Mutating an antibody Fv against a LysR family transcriptional regulator

The target is a LysR family transcriptional regulator from Gammaproteobacteria.

Target sequence: MENQNSPLVNNDPFLRDLLLFSVIAKRGSFSAAGTELGISPAHVSKRVLALEETLSCKLFNRTTRRVSITKDGETMLVWAQTIMDNVNGYAGDITG

Starting Fv, with its heavy chain (HC) and light chain (LC) each numbered sequentially: VH: EVQLVQSGAEVKKPGESLRISCKGSGYTFIFHWITWVRQMPGKGLEWMGRINPFFSDTNYSPSFQGHVTISADKSISTAYLQWSSLKASDTAMYYCARDDNKEGVPFAYWGQGTLVTVSS VL: DIQMTQSPSSLSASVGDRVTITCRASQSIDNALNWYQQKPGKAPKLLIYAASKLQSGVPSRFSGSGSGTDFTLTISSLQPEDFATYYCQQDYEDPPVTFGQGTKVEIK

Co-folded model of the target and the binder:
Amino acid sequence: MENQNSPLVNNDPFLRDLLLFSVIAKRGSFSAAGTELGISPAHVSKRVLALEETLSCKLFNRTTRRVSITKDGETMLVWAQTIMDNVNGYAGDITG
Amino acid sequence: EVQLVQSGAEVKKPGESLRISCKGSGYTFIFHWITWVRQMPGKGLEWMGRINPFFSDTNYSPSFQGHVTISADKSISTAYLQWSSLKASDTAMYYCARDDNKEGVPFAYWGQGTLVTVSS
Amino acid sequence: DIQMTQSPSSLSASVGDRVTITCRASQSIDNALNWYQQKPGKAPKLLIYAASKLQSGVPSRFSGSGSGTDFTLTISSLQPEDFATYYCQQDYEDPPVTFGQGTKVEIK
């Protein structure tokens, strides 16, 4: 009955990690994203890897320290923005 | 296929404002940062700053912070470099480049350059 | 900022010569070093990225080596079209990106 392999069912921090992903995409570095969110670059990297594992895809190409978004990452970034827009729109309807 | 086309040469006087442009085509503009590079006559390349068009997030070299403004209009796939008050020392060639390390290849695409001449 | 120092600032060479240009970073940048060629009145052209990887469409006579702080661009047999100015550039850290001051390769 239940789909235990669904990211939304089995991954409590999924939306938090998706937000982290979009901050990294905005800043272009794990270090800068960590500074904005108040967490270490190592913690940022671990959470991105966990998100990538959950989604079974890479979201960033990394050479040494510079990161760039993959094609899957581009798709996910648009999806993340859509989620944020829908959440903000819902909150505005309730509070208005 | 990927092209960056810059606006034409400009001749200006000190104190005037100016905005030059860099239009990207052949790719999805919002997913690639645009960098601006200055080259003064007979001199080397200087990184000025960049913009992430998806977020309108910018980074500036300390040497250019507060002296220029980098912006983008994603509806027309165009990045801009702008001065509110030009100086004679702004006389240079200005290049835009796509600067993200997508597929591991940084700065593979450059605009043709825009010559800005500022003379008193 | 990470400062990039190229050597020599200029050199004279003949067609067929082996040319070596060095670039030194003020701190370790691992392999985050790129090389560009620029001809007068033209935009820079990427030759080498990640210290040693040849960009698509660049002749195999160009090669890059090094890691950490010391990097080398080599042209194994100089051709007439290789007379240009060459720049190294680091992209190790988040901005700012920095270029070397350039090396002009002139005909002897």

All structures, and all gains or losses in binding, are computed rather than measured.

1. HC F55Y with LC D94G ranks lower than the starting Fv, which remains the current lead. HC Phe55 lies against target Ala25, Lys26 and Leu77, while LC Asp94 has no consistent partner. The model cannot place the mutant with confidence, so its contacts are unknown. A hydroxyl may be unwelcome beside the nonpolar Leu77, or glycine may loosen CDR-L3, but the two effects cannot be separated.

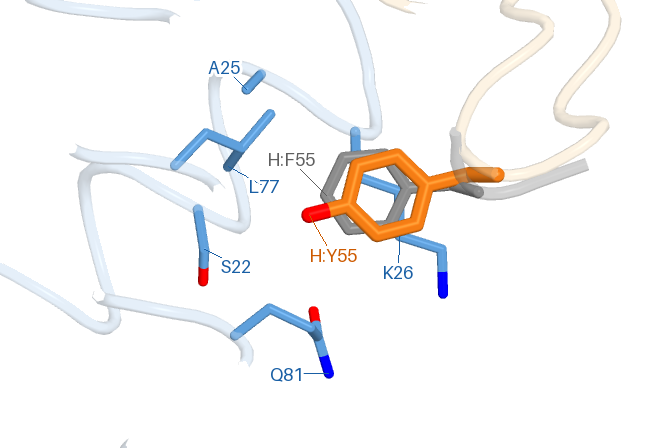
HC F55Y is shown with the old side chain in gray, the new one in orange, and target residues including Ala25, Lys26 and Leu77 in blue. Each close-up shows one of several predicted models, with close polar atoms joined by dashes; the description keeps to bonds found in a majority of the models.

2. HC F31Y/N101F/K102S is predicted to weaken binding greatly. In the current lead, HC Phe31 rests on target Glu74 and Val78, and HC Asn101 touches target Arg66. HC Asn101 and Lys102 both make backbone hydrogen bonds to target Ser68, and the lysine also bonds to the backbone of target Ile69 and pairs with Glu74. No reliable complex emerges for the mutant. Leaving Glu74 without its positive partner could be costly, as could the added bulk at the other two positions.

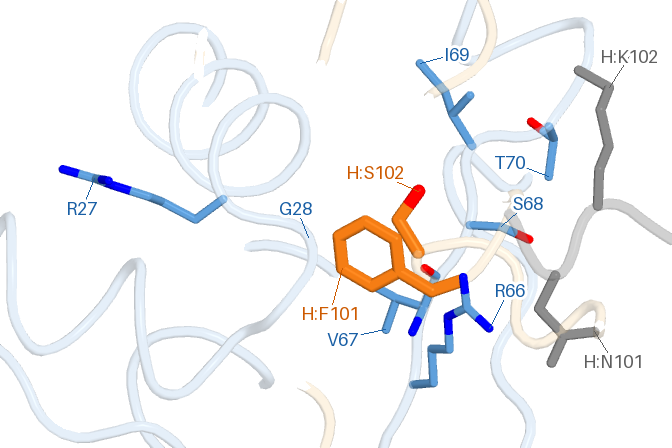
HC N101F/K102S is overlaid on the earlier design's pose, near target Arg66, Ser68 and Ile69.

3. With HC D99S, computed binding goes down. HC Asp99 holds target Arg66 through a salt bridge and a backbone hydrogen bond, whereas serine makes no lasting contact. The effect spreads: HC Asn52 loses its bond to target Lys26, and HC Lys102 lets go of target Ile69 and Glu74. Since this is a single mutation, it suggests that a negative charge here both attracts the arginine and helps seat the surrounding loops.

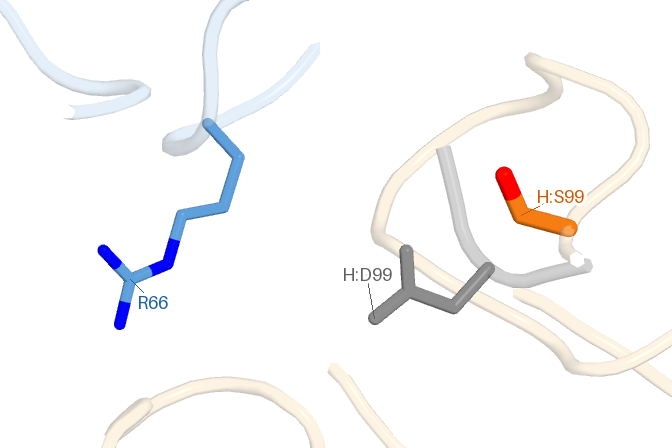
HC D99S is shown beside target Arg66.

4. The HC F31D/K102D design is much less likely to bind, by the model. Both original residues contact target Glu74, the phenylalanine by packing and the lysine by a salt bridge. The mutant's position on the target is uncertain, but charge repulsion is a reasonable inference, because two carboxylates replace the partners of an acidic residue. The ring that covers target Val78 is also gone.

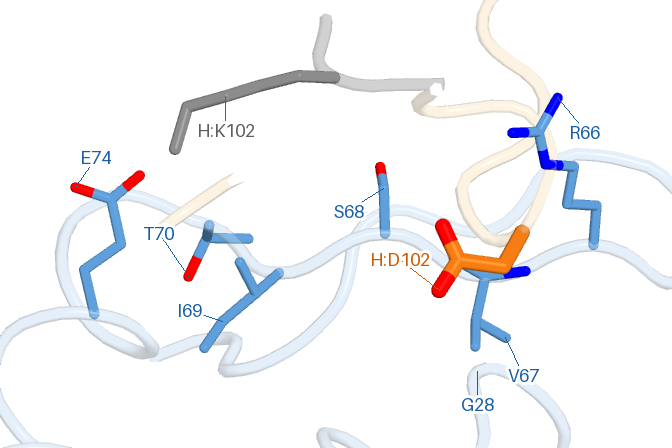
HC K102D is superimposed on the earlier pose, with target Ser68, Ile69 and Glu74 among the residues drawn.

5. HC N52L with LC D30N is expected to reduce affinity sharply. HC Asn52, in CDR-H2, hydrogen-bonds to the backbone of target Ala25 and Lys26, while LC Asp30 makes no stable contact in the current lead. The model finds no dependable arrangement for this design. Leucine is close to asparagine in size but its side chain cannot hydrogen-bond, which is a plausible cause, although the lost LC charge may also matter.

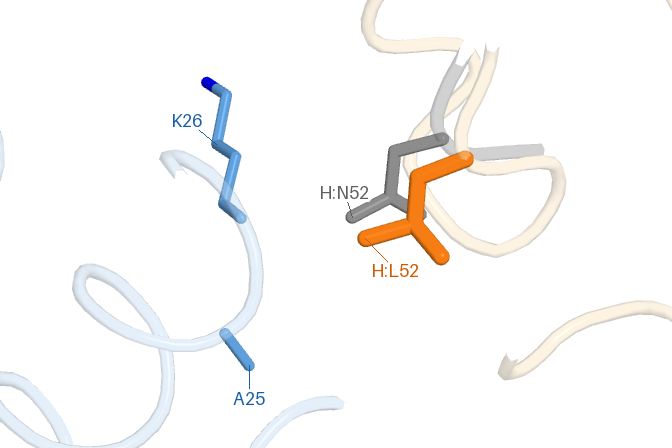
HC N52L appears next to target Ala25 and Lys26.

6. HC F31D/W33D/D57M ranks far lower than the current lead, still the starting Fv. HC Phe31 covers target Glu74 and Val78, HC Trp33 lies over target Arg27 and Gly28, and HC Asp57 touches target Lys26 and forms a salt bridge with Arg27. There is no trustworthy structure from which to read new contacts. Replacing two CDR-H1 aromatics with small charged groups probably sacrifices packing, and methionine's share in the result is unknown.

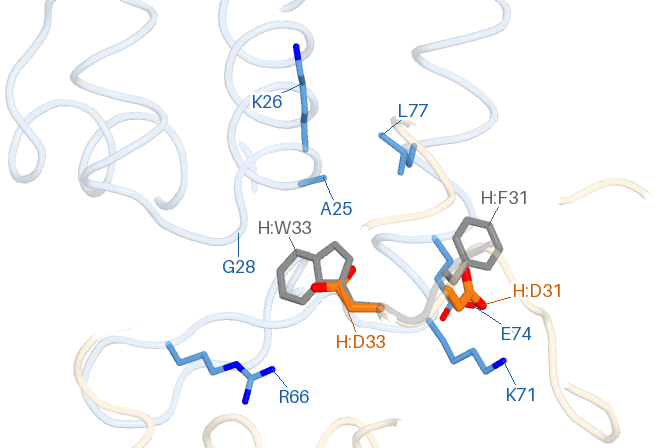
HC F31D/W33D is laid onto the earlier pose, near target Gly28, Glu74 and Leu77.

7. HC H32R/W33F/D57F is predicted to strengthen binding greatly, and this design becomes the current lead. HC His32 only grazes target Glu74, but the longer, positively charged arginine forms a salt bridge with it and a hydrogen bond to the backbone of target Ile69. HC Lys102 gives up those same interactions and gains a backbone hydrogen bond to target Asn61. HC Phe33 keeps the contact with target Gly28 but not Arg27, and HC Phe57 trades a salt bridge for packing against both target Lys26 and Arg27. Lysine and arginine have long hydrocarbon stems, so a ring can suit them well. Elsewhere, HC Phe31 now reaches target Leu77, and HC Pro106 meets target Arg66. This comparison alone cannot divide the credit among the three mutations.

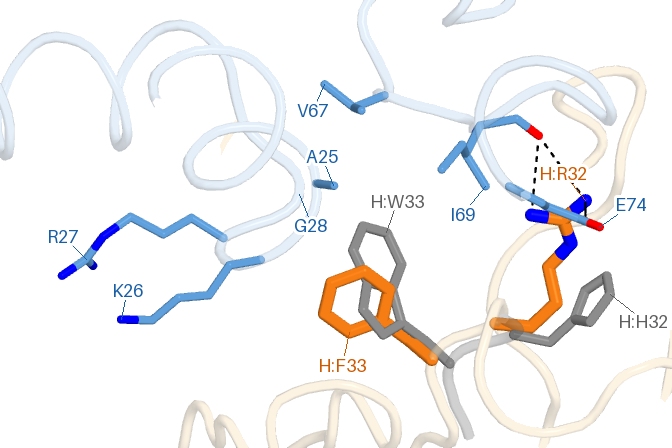
HC H32R/W33F is shown with target Arg27, Gly28, Ile69 and Glu74.

8. With HC F33D/N101S, computed binding falls steeply. HC Asp33 loses the contact that phenylalanine makes with target Gly28, and HC Ser101 merely brushes target Ser68, where asparagine has a backbone hydrogen bond. The Fv shifts on the target, breaking hydrogen bonds from HC Arg50, Asn52 and Asp99 to target Arg27, Lys26 and Arg66, respectively. Glycine leaves its backbone exposed for a flat ring to lie on, so losing that ring may unseat the Fv, though the serine could contribute.

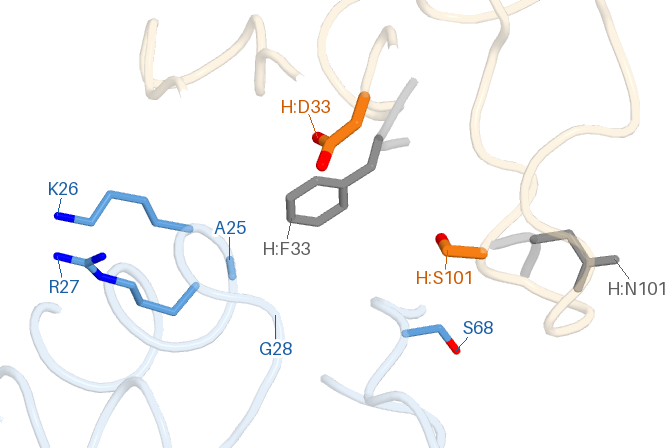
HC F33D/N101S is drawn with target Arg27, Gly28 and Ser68.

9. HC F54V/F55S/F57L makes the Fv far less likely to bind, by the model. These CDR-H2 rings form a broad patch in the current lead: HC Phe54 meets target Leu77, Val78 and Gln81, HC Phe55 meets target Ser22, Lys26 and Leu77, and HC Phe57 meets target Lys26 and Arg27. The mutant cannot be positioned reliably. Valine and leucine are still hydrophobic, but all three replacements are smaller and probably cannot cover the same helical surface.

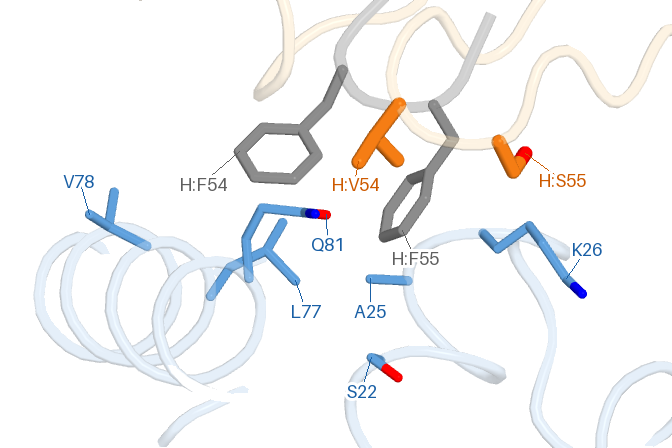
HC F54V/F55S is shown with target Lys26, Leu77, Val78 and Gln81.

10. HC F57E is expected to reduce affinity greatly. The glutamate still touches target Lys26 and replaces the ring's packing on target Arg27 with a salt bridge. Meanwhile, LC Asp94 exchanges a hydrogen bond to target Ser29 for a salt bridge with target Arg66. These new charge pairs look attractive, yet this single mutation shows that the model prefers phenylalanine. A likely reason is that charged groups must shed water to pair, so they can gain less than a ring does by burying surface.

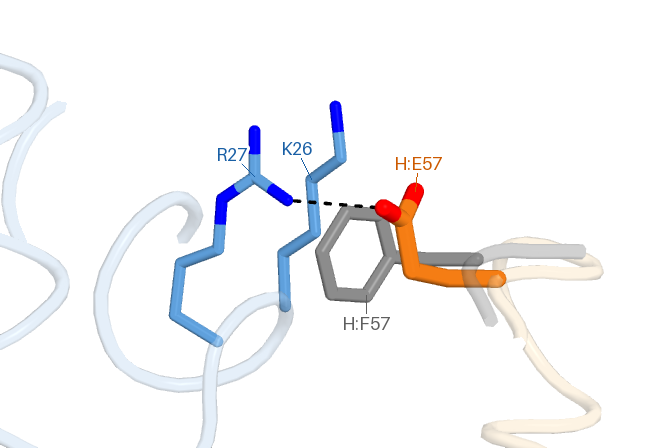
HC F57E is shown beside target Lys26 and Arg27.

11. HC F55V/F57E with LC D91Y ranks far lower. It removes two rings that lie against target Lys26, along with the LC aspartate that touches target Arg66 and forms a salt bridge with it. The modelled complex is too uncertain to interpret. HC F57E is already very costly alone in design 10, so this result says little about the other two mutations.

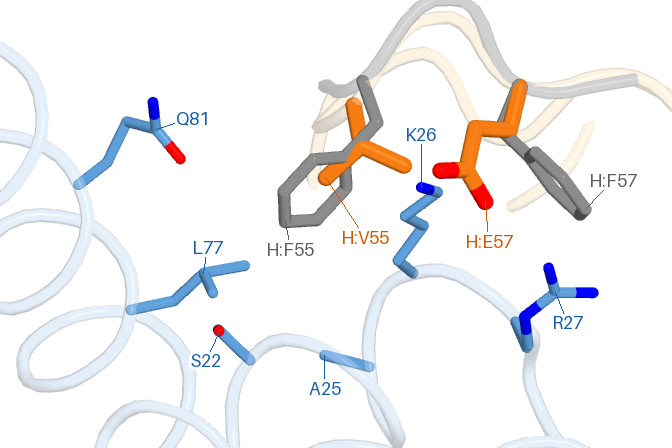
HC F55V/F57E is overlaid on the earlier pose, near target Lys26, Arg27 and Leu77.

12. HC F31Y/F33G is predicted to weaken binding severely. HC Phe31 sits against target Glu74, Leu77 and Val78, and HC Phe33 covers target Gly28. The model settles on no convincing placement for the mutant. Glycine removes the side chain altogether, and the result agrees with designs 6 and 8 in suggesting that HC position 33 needs a ring. Each of these designs carries other mutations, however, and the new tyrosine hydroxyl may also be at fault here.

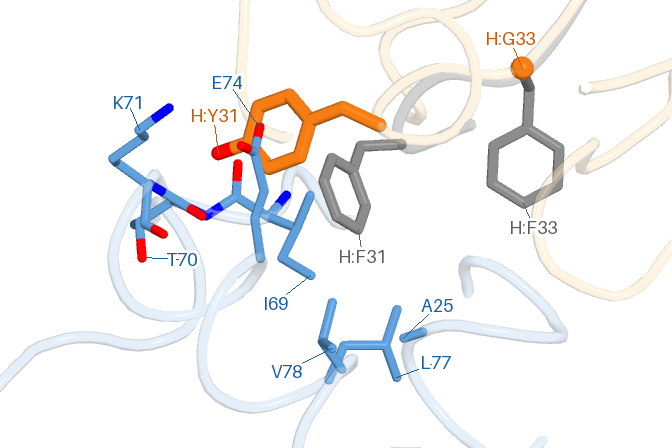
HC F31Y/F33G is superimposed on the earlier pose, with target Glu74, Leu77 and Val78.

13. With LC Y92L, computed binding goes up, and the mutation joins those of design 7 in the current lead. Tyrosine rests against target Arg65, whereas leucine hardly reaches it, so the local contact does not explain the gain. New contacts appear elsewhere: LC Lys53 hydrogen-bonds to the backbone of target Thr63, and LC Glu93 meets target Ser29 and bonds to the backbone of target Phe30. The smaller side chain may let the LC settle more favorably on the target.

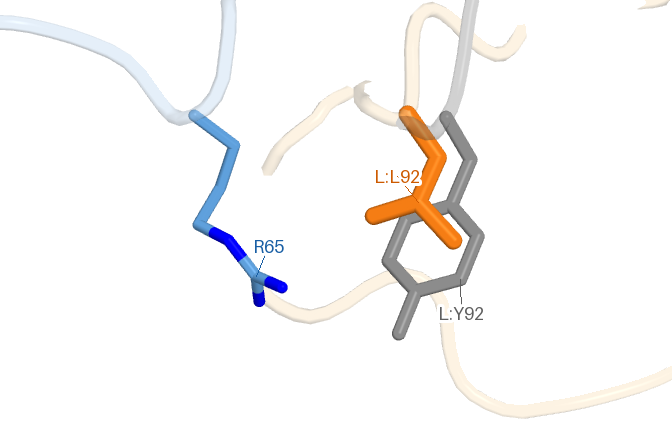
LC Y92L appears next to target Arg65.

14. HC G104R with LC D94S is much less likely to bind, by the model. HC Gly104 lies at the edge of contact with target Asn61, Thr63, Thr64 and Ser68, and LC Asp94 hydrogen-bonds to target Ser29. No dependable structure results. Arginine may be too large for this spot, and it brings positive charge toward a target loop that already carries Arg65 and Arg66. Losing the LC aspartate may add to the cost.

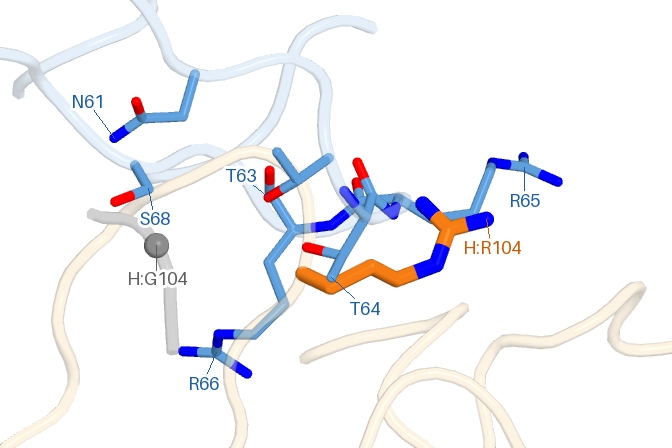
HC G104R is laid onto the earlier pose, beside target Asn61, Thr63, Thr64, Arg65, Arg66 and Ser68.

15. HC N101D/K102S is expected to enhance affinity, and the design becomes the current lead. HC Asp101 loses asparagine's backbone hydrogen bond to target Ser68 and only skims that residue and target Asn61. HC Ser102 keeps the backbone bond to Asn61, which needs no lysine side chain. These contacts do not account for the improvement. HC K102S also appears in design 2, with different companions and at a stage when the lysine pairs with target Glu74. HC Arg32 now fills that role, which may make the lysine dispensable.

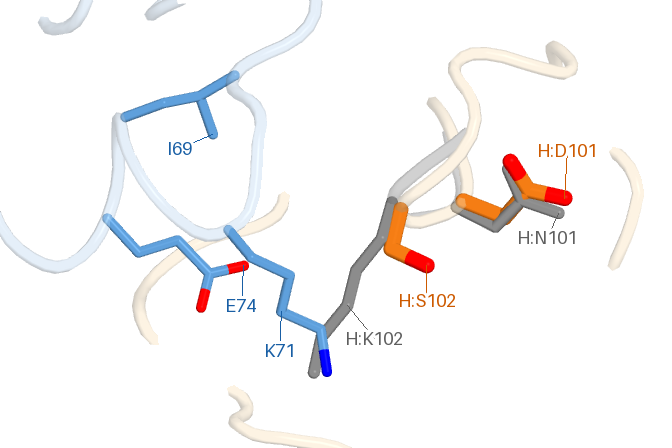
HC N101D/K102S is shown with target Ile69, Lys71 and Glu74.

Design 15 is the best overall. It carries HC H32R/W33F/D57F/N101D/K102S and LC Y92L, ranks far higher than the starting Fv, and has a confidently predicted interface.

Final sequence: VH: EVQLVQSGAEVKKPGESLRISCKGSGYTFIFRFITWVRQMPGKGLEWMGRINPFFSFTNYSPSFQGHVTISADKSISTAYLQWSSLKASDTAMYYCARDDDSEGVPFAYWGQGTLVTVSS VL: DIQMTQSPSSLSASVGDRVTITCRASQSIDNALNWYQQKPGKAPKLLIYAASKLQSGVPSRFSGSGSGTDFTLTISSLQPEDFATYYCQQDLEDPPVTFGQGTKVEIK

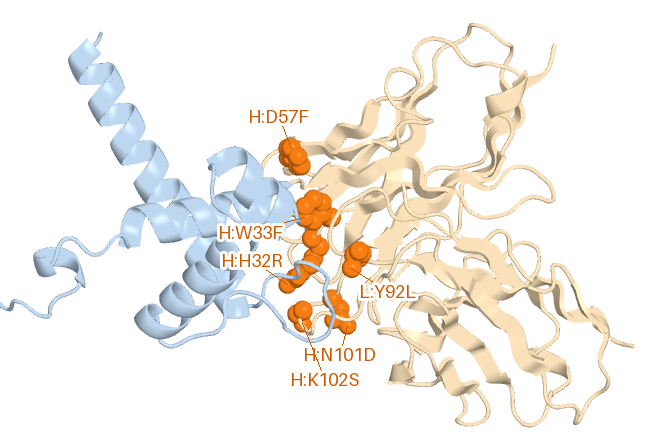
The whole final complex is shown with the target in pale blue, the Fv in pale orange, and the side chains that differ from the start as orange spheres.

Against this target, the predictions favor aromatic packing over the helices. HC Phe31, Phe54 and Phe55 gather around target Leu77, HC Phe57 lies on target Lys26 and Arg27, and HC Phe33 covers the adjacent target Gly28. The evidence is cleanest at HC position 57, where a ring ranks far above a salt-bridging glutamate. Support for the other rings comes from their contacts and from combined mutations.

Around that patch, the predictions favor well-placed polar groups: arginine at HC position 32 for target Glu74, asparagine at HC position 52 for the backbone of target Ala25 and Lys26, and aspartates at HC position 99 and LC position 91 for target Arg66. Of these, only HC Asp99 is tested alone. Leucine is preferred to tyrosine at LC position 92, with LC Glu93 and Asp94 hydrogen-bonding to the target stretch from Ser29 to Ser31. HC Asp101 and Ser102 are favored as a pair in a design that already has HC Arg32.

The predictions argue against shrinking the rings to small side chains, replacing them with acids, or removing an acidic partner of target Arg66. More tentatively, they also disfavor leaving target Glu74 without a positive partner and placing a bulky, positively charged residue at HC position 104.